The target is an intestinal sucrase-isomaltase-like protein from the carp subfamily, Cyprininae, and the sequence used here may be a single domain of it. The site is a patch of strands bordered by loops and short helices, mixing hydrophobic and charged side chains.

Here is the target: MDTPLTKINLHVRAGHILPWQKPENNTHYSRLNPLGLIVALNDEGVAYGSLFWDDGEGINTVQNGRYLLTTFSVFDRNLTSEVSVNGLAEADRLTLGVVRVWGVTEEVSQVTMKVAGKTDTTLDYHYNPEIQELQFDATSLSHTIEKSFTIIWTKT

And here is the starting design, a 63-residue minibinder: SNHYTLEIYFDNGKYLYVVRNGGMFVPFDEFDDAIDYLRLIVALAKEEDESVVIEIHFKKLHN

Predicted starting complex, target first:
């Protein structure tokens, strides 16, 4: 696992969506780094993942419903979040950051973020055909993770 | 947080593997998937010139 990222994706099981967050600097704890996602598509272009978040500070958070449960899925070039439990008052402190999608076999012409009640946003993206990676960065939108979203990429 | 904990639960003859980082956690049905996730975290941290600490805890759900 000490190899470049291009070799590492051979070890991540296809069909998973996995959260990633840059490790925090110990000198500052008033803000959370954005939530990144690693999306490893299977041969059918499908992936799935779950995130539970209880802020780490509460007691009996699951029993009391004080947590965030969101699921992520990809079907047909649509990355969708679905919030099934939204019980964490502090959920607005974590925003969506960089998404890396592996196994994108076709060139991408556009990436669009859709949020209910908002105008669609076109995202800047980078597609690397050598490793079949689509990367886009939603950090500037400050989209908090308790709000569902759909991100769609269009093949060329 | 740079601390990741793999928590291993055994309940009713079945294992559950949970990777926790701060207030976030990701469950897995298979040990190898949890380990692959941790390997990914180490690689991503290294790409950012950061280090992580990984701990493994066996949790007892009976008694």

All structures and binding effects here are predicted from modelled interfaces, not measured. Each step changes the binder and is compared with the working design, the best one so far.

We begin with M24R/D33Y. The binder's Met24, on its third strand, packs against the target's Leu51 and Trp53, while Asp33, on its helix, forms a salt bridge with the target's Arg13. How does this variant fare? It is predicted to fare far worse, with no reliable placement on the target. Putting a charge in a greasy spot and removing a salt bridge could each be responsible.

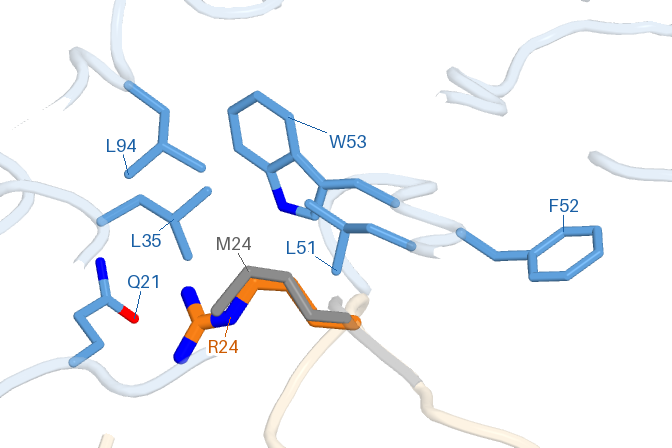
M24R laid onto the earlier design's pose near Leu51 and Trp53, with the old side chain in gray, the new one in orange and target residues in blue. Only one of the repeated predictions is pictured each time, with dashes for its possible hydrogen bonds; the text goes by what most predictions agree on, which may be fewer bonds.

N2V replaces a loop asparagine that only grazes the target's Pro23. Does the variant hold on more tightly? Seemingly not; its predicted grip loosens. The valine does pack on Pro23, so the contacts leave the loss unexplained.

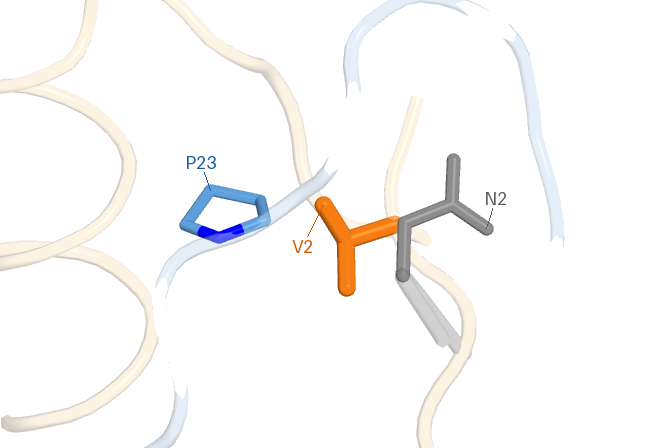
N2V beside the target's Pro23.

R20K/I41T changes the second strand's Arg20, which pairs with the target's Asp54, and the helix's Ile41, which packs on the target's Trp20. Would binding get stronger? No, it is expected to weaken sharply, and no convincing pose emerges. Lysine keeps the charge but has less reach, and threonine offers less hydrophobic surface; either might matter.

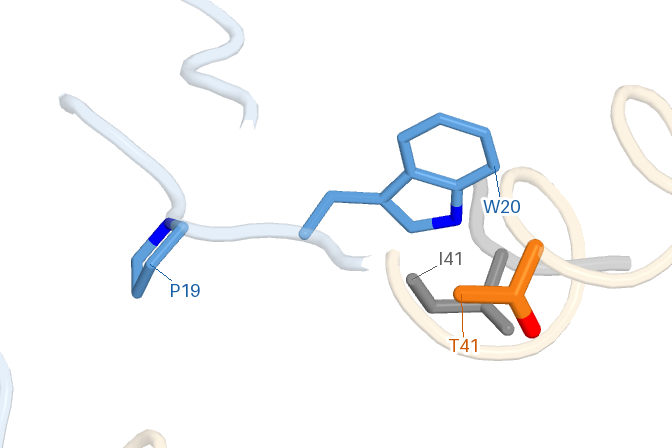
I41T beside the target's Pro19 and Trp20.

E48M replaces a helix glutamate that forms a salt bridge with the target's Lys22. Is this variant worse at binding? Yes, it is predicted to be worse, and its position on the target becomes uncertain. Methionine cannot pair with a charge, which may account for the drop.

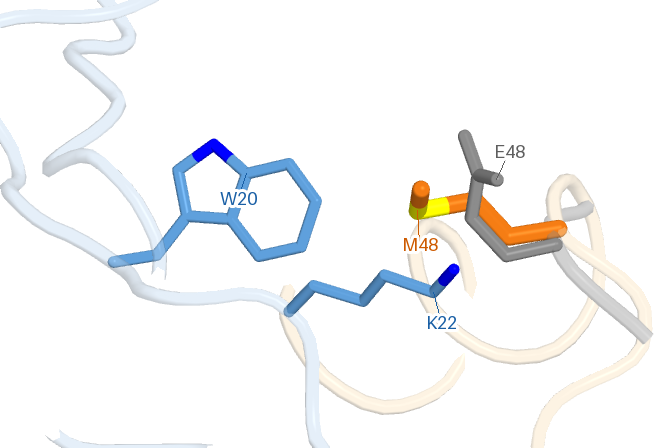
E48M near the target's Trp20 and Lys22.

R20Q/L40I alters the binder's partner for Asp54 again, along with Leu40, a helix residue nestled among the target's Val12, Leu18, Ile38 and Trp102. What's the outcome? A large reduction in predicted binding, with no dependable pose. Glutamine lacks the charge and isoleucine branches closer to the backbone, but their effects cannot be separated.

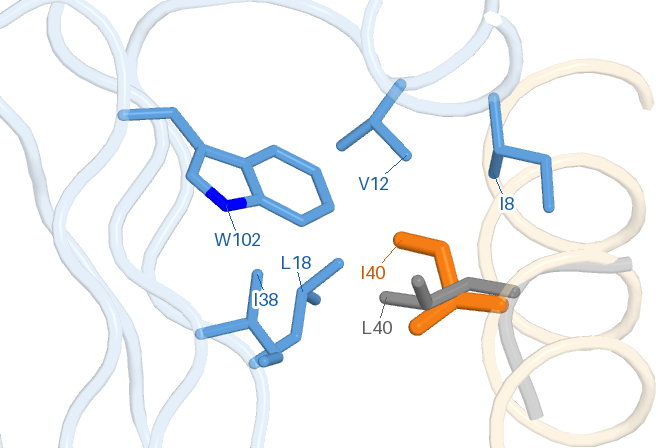
L40I laid onto the earlier design's pose among the target's Val12, Leu18, Ile38 and Trp102.

D33Y/L44Y changes the aspartate paired with the target's Arg13 and a helix leucine resting on the target's Leu5, Trp20 and Ile38. How does this pair fare? Far worse in the prediction, which cannot place it confidently. The salt bridge may be missed, the ring at 44 may be too bulky, or both.

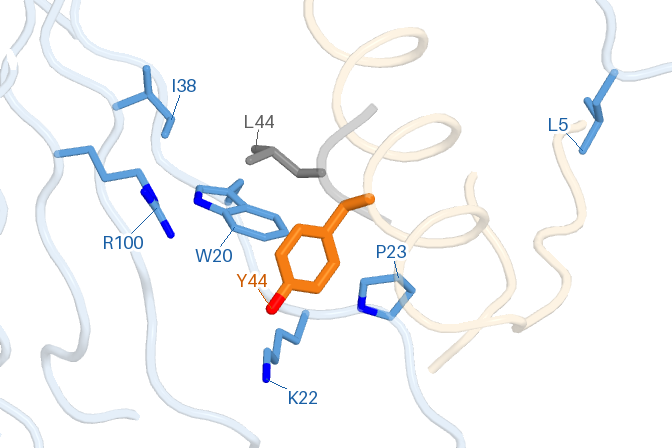
L44Y near the target's Leu5, Trp20 and Ile38.

L40E changes only the leucine that sits against the target's Val12, Leu18, Ile38 and Trp102. Does it hold on more tightly? Seemingly not; the modelled grip loosens greatly, and no trustworthy pose is found. Burying a carboxylate among hydrophobic side chains probably costs too much, since it must shed water with little in return.

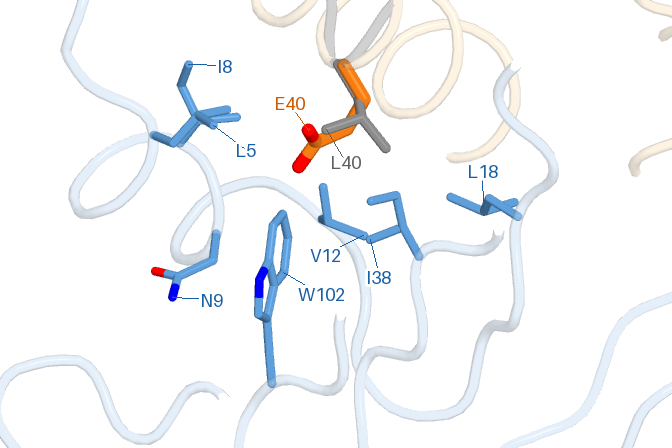
L40E laid onto the earlier design's pose near the target's Val12, Leu18, Ile38 and Trp102.

D33E lengthens the acid that pairs with the target's Arg13. Would binding get stronger? Yes, it is predicted to, and D33E enters the working design. Glu33 keeps the salt bridge and also packs against the arginine, while elsewhere the binder's Tyr4 gains a hydrogen bond to the backbone of the target's Gln21. The extra methylene probably lets the charges meet more comfortably.

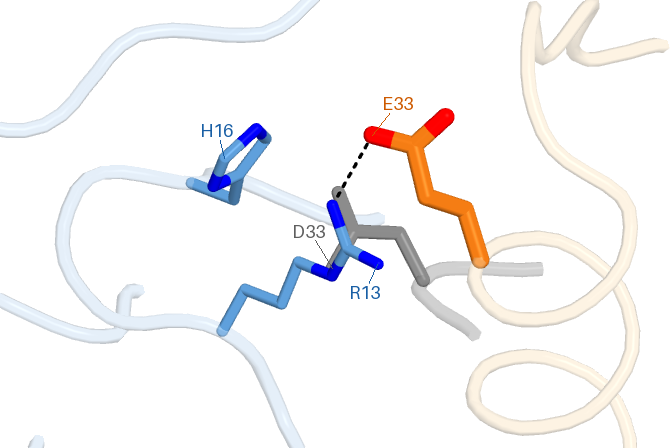
D33E near the target's Arg13 and His16.

G23L replaces the loop glycine just before the third strand, whose backbone hydrogen-bonds to that of the target's Asp54. Is the variant worse at binding? Yes, far worse by prediction, with no settled pose. A branched, greasy side chain may be a poor match for the target's acidic loop at Asp54 and Asp55.

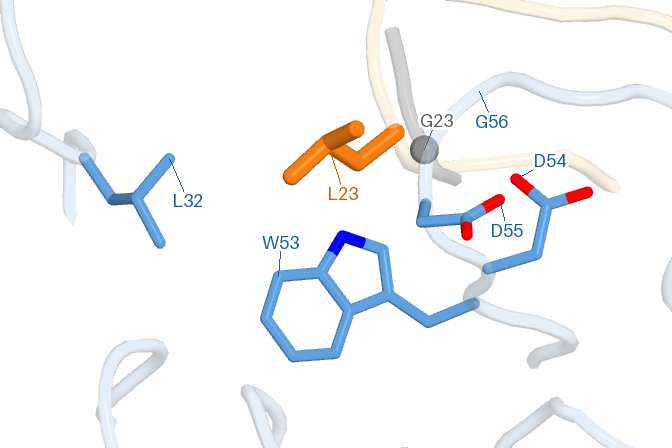
G23L near the target's Trp53, Asp54 and Asp55.

F25A trims a third-strand phenylalanine that packs on the target's Phe52, Asp54 and Val62 and makes a backbone hydrogen bond with Phe52. What's the outcome? A reduction in computed binding. Alanine keeps the hydrogen bond and still touches Phe52, but no longer reaches Asp54 or Val62. The ring appears to add useful packing on top of the strand pairing.

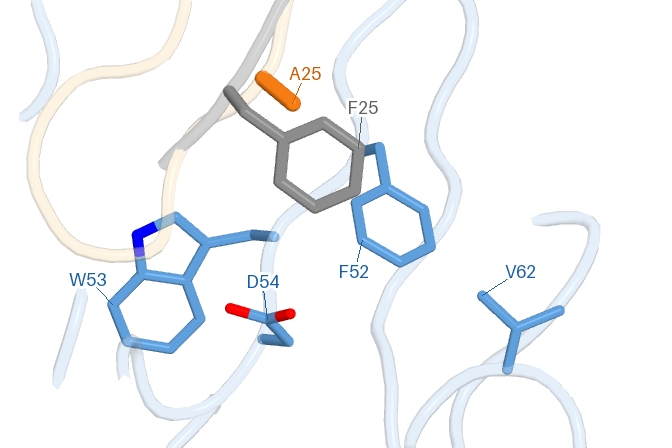
F25A beside the target's Phe52, Asp54 and Val62.

E50F replaces a glutamate in the loop after the helix, where it leans on the target's Lys22 and forms a salt bridge with it. How does the variant fare? It is predicted to fare better, so E50F is kept. Phe50 packs on the target's Trp20, Lys22 and Pro23, and the binder's Asn21 gains hydrogen bonds to the target's Gln21. Covering those rings and the lysine's hydrocarbon stem is probably worth more than an exposed charge pair.

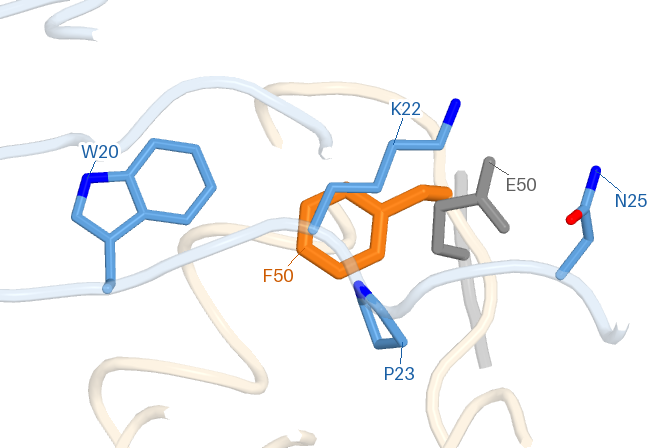
E50F beside the target's Trp20, Lys22 and Pro23.

G23R/K46R changes the glycine bonded to the backbone of the target's Asp54 and a helix lysine paired with the target's Asp2. Does this variant hold on more tightly? Seemingly yes, according to the prediction, and both changes carry forward. Arg23 keeps the backbone bond, adds another hydrogen bond to Asp54's backbone, and packs along the target's Trp53, Asp54 and Asp55. Arg46 makes no lasting contact. A flexible, positive side chain may suit this acidic loop where leucine does not, though neither arginine is tested alone.

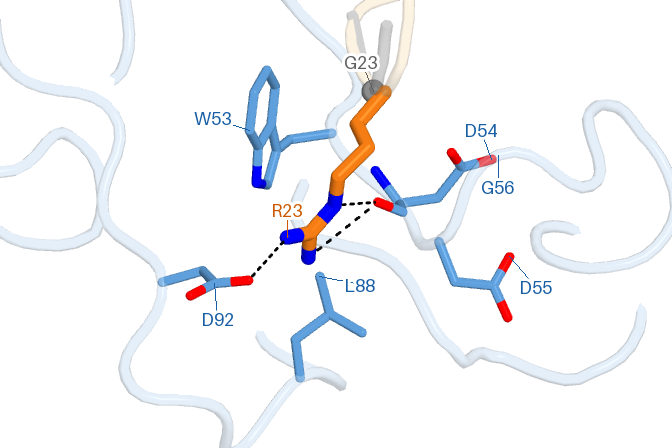
G23R beside the target's Trp53, Asp54 and Asp55.

L44V shortens the helix leucine, which now packs on the target's Trp20 and Ile38. Would binding get stronger? No, it is expected to weaken instead. Valine touches both, and the target's Leu5 too, but the binder's Phe28 loses the target's Leu18 and its Asp36 loses a salt bridge with Arg13. The smaller side chain may make the helix sit differently.

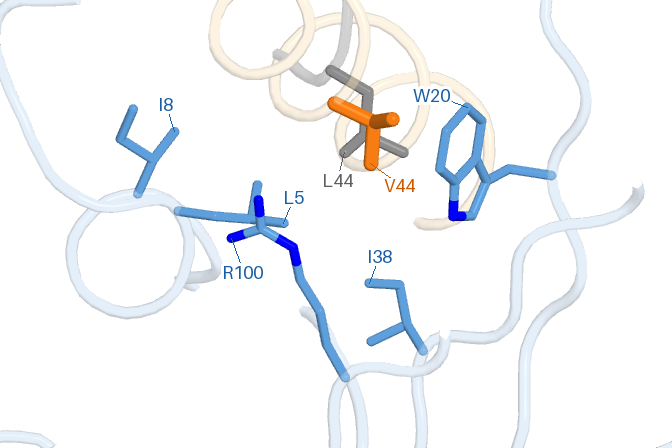
L44V near the target's Leu5, Trp20 and Ile38.

F50D puts a short acid in place of the ring lying on the target's Trp20, Lys22 and Pro23. Is it worse at binding? Yes, it is predicted to be much worse. Asp50 touches only Pro23, and the binder's Tyr4 loses its contacts with the target's Gln21 and Pro23. The ring seems to support the neighbouring interface as well as its own patch.

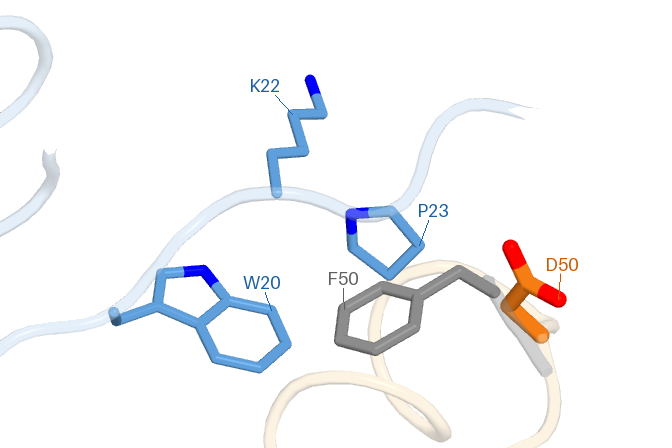
F50D near the target's Trp20, Lys22 and Pro23.

F28A cuts back a third-strand phenylalanine that packs on the target's Leu18. What's the outcome? A drop in predicted binding. Alanine makes no steady contact with the target, so the lost hydrophobic cover over Leu18 is the likely cause.

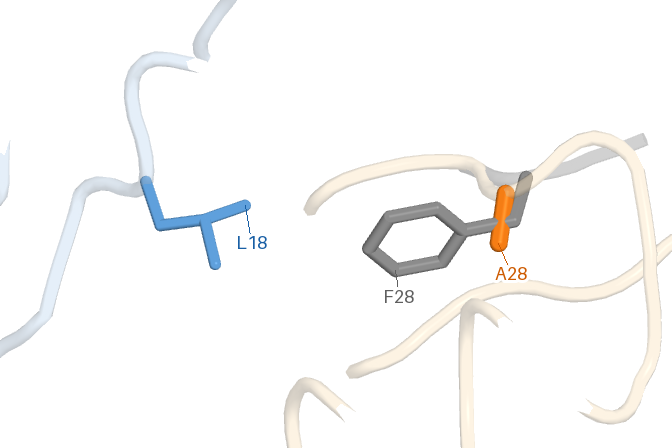
F28A beside the target's Leu18.

L44T puts threonine in place of the leucine against the target's Trp20 and Ile38. How does it fare? Far worse, the prediction says. Thr44 keeps Trp20 but loses Ile38, and the binder's Arg23 ends up near the like-charged target Arg93. Threonine is about valine's size, so its larger loss suggests that a hydroxyl is unwelcome here, on top of the shorter reach.

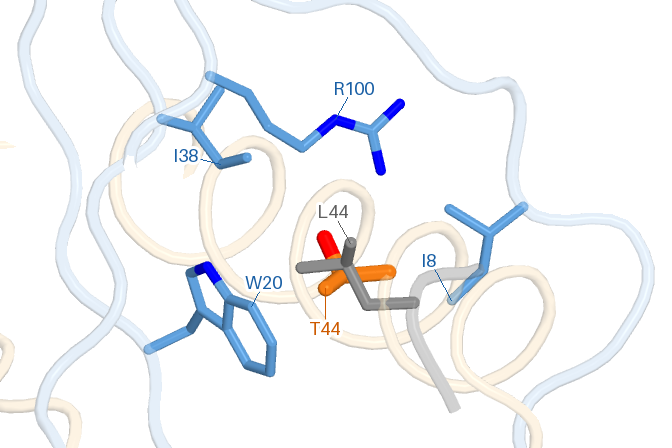
L44T near the target's Trp20 and Ile38.

F50E restores the original glutamate where phenylalanine covers the target's Trp20, Lys22 and Pro23. Does it hold on more tightly? Seemingly not; its computed grip loosens a great deal. Like aspartate, it touches only Pro23, and the binder's Tyr4 again loses its contacts. Neither length of acid works well, which suggests that this spot favors nonpolar surface over a partner for the lysine's charge.

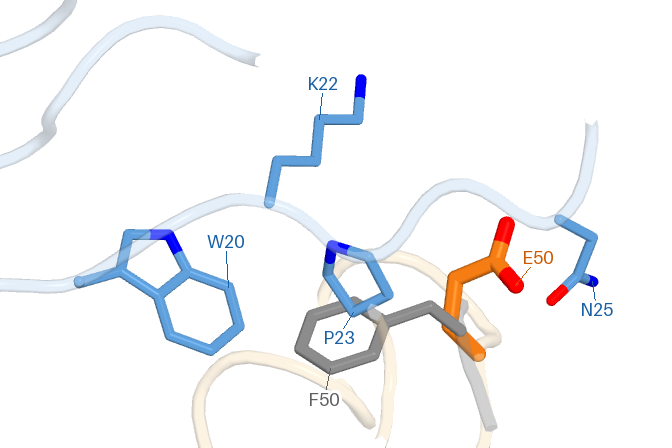
F50E near the target's Trp20, Lys22 and Pro23.

E47W/H62W changes a helix glutamate paired with the target's Arg100 and a tail histidine with no steady target contact. Would binding get stronger? No, it is predicted to fall steeply. Trp47 packs on the target's Pro4, Leu5 and Ile8 but gives up the salt bridge, and Trp62 finds no regular partner. The lost charge pair is a plausible cause, although the tail change cannot be ruled out.

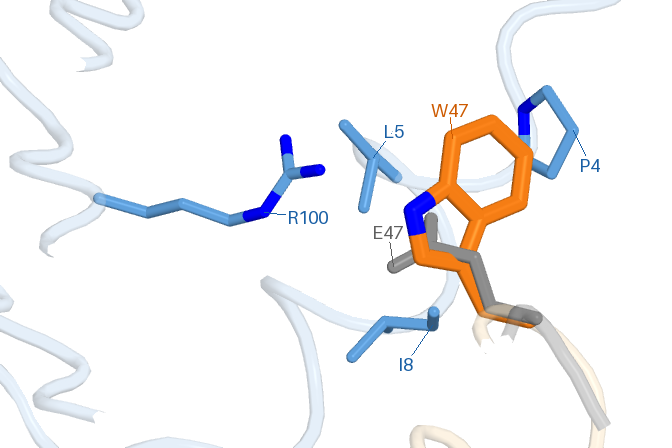
E47W near the target's Pro4, Leu5, Ile8 and Arg100.

S1G removes the side chain of the binder's first residue, which just brushes the target's Pro23 and Glu24. Is the variant worse at binding? Yes, it is predicted to be worse. Glycine makes no stable contact, the binder's Arg39 leaves the target's His11, and its Arg23 lies near the target's Arg93. It is unclear how so small a change produces these distant shifts.

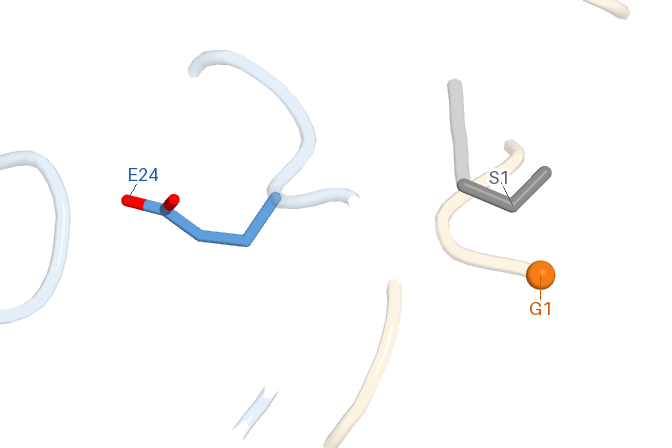
S1G near the target's Glu24.

The best design overall carries G23R/D33E/K46R/E50F. It is predicted to bind far better than the starting design, with a confidently modelled interface.

Its sequence is: SNHYTLEIYFDNGKYLYVVRNGRMFVPFDEFDEAIDYLRLIVALAREEDFSVVIEIHFKKLHN

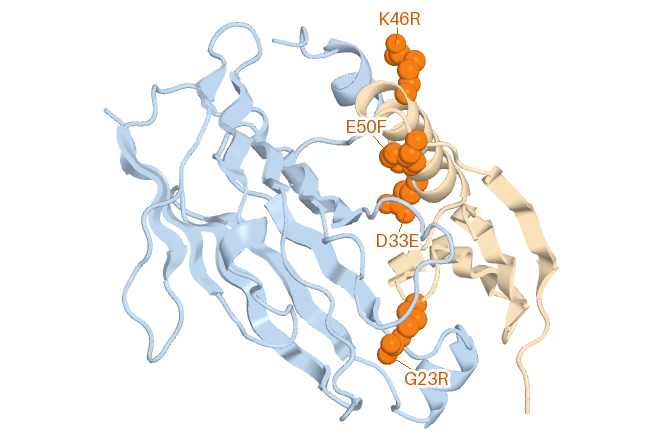
The whole final complex, with the target in pale blue, the binder in pale orange and the side chains that differ from the start as orange spheres.

So what does this target want? The predictions favor a binder that pairs a strand with the backbone of the target's Phe52 and Asp54 and lays a helix over the neighbouring hydrophobic patch. On that strand, they favor aromatic rings at 25, against the target's Phe52 and Val62, and at 28, against Leu18. On the helix, they favor leucine at 40, facing the target's Val12 and Leu18, and at 44, facing Trp20 and Ile38. Just past the helix, they favor phenylalanine at 50 to cover the target's Trp20, Lys22 and Pro23.

Around this core, the favored charges complement the target's. Glutamate at 33 does better than aspartate opposite Arg13, and Glu48, which starts out paired with Lys22, does better than methionine. The best design also sets its Glu47 against Arg100, its Arg20 and Arg23 by the acidic Asp54 loop, and its Met24 on Leu51 and Trp53, though the evidence for those residues comes from paired changes.

The predictions argue against acids at 40 or 50, smaller or polar side chains at 44, alanine in place of the strand's rings, and leucine at 23. They also advise care at the binder's N-terminus, where both changes lower predicted binding even though the original residues hardly touch the target.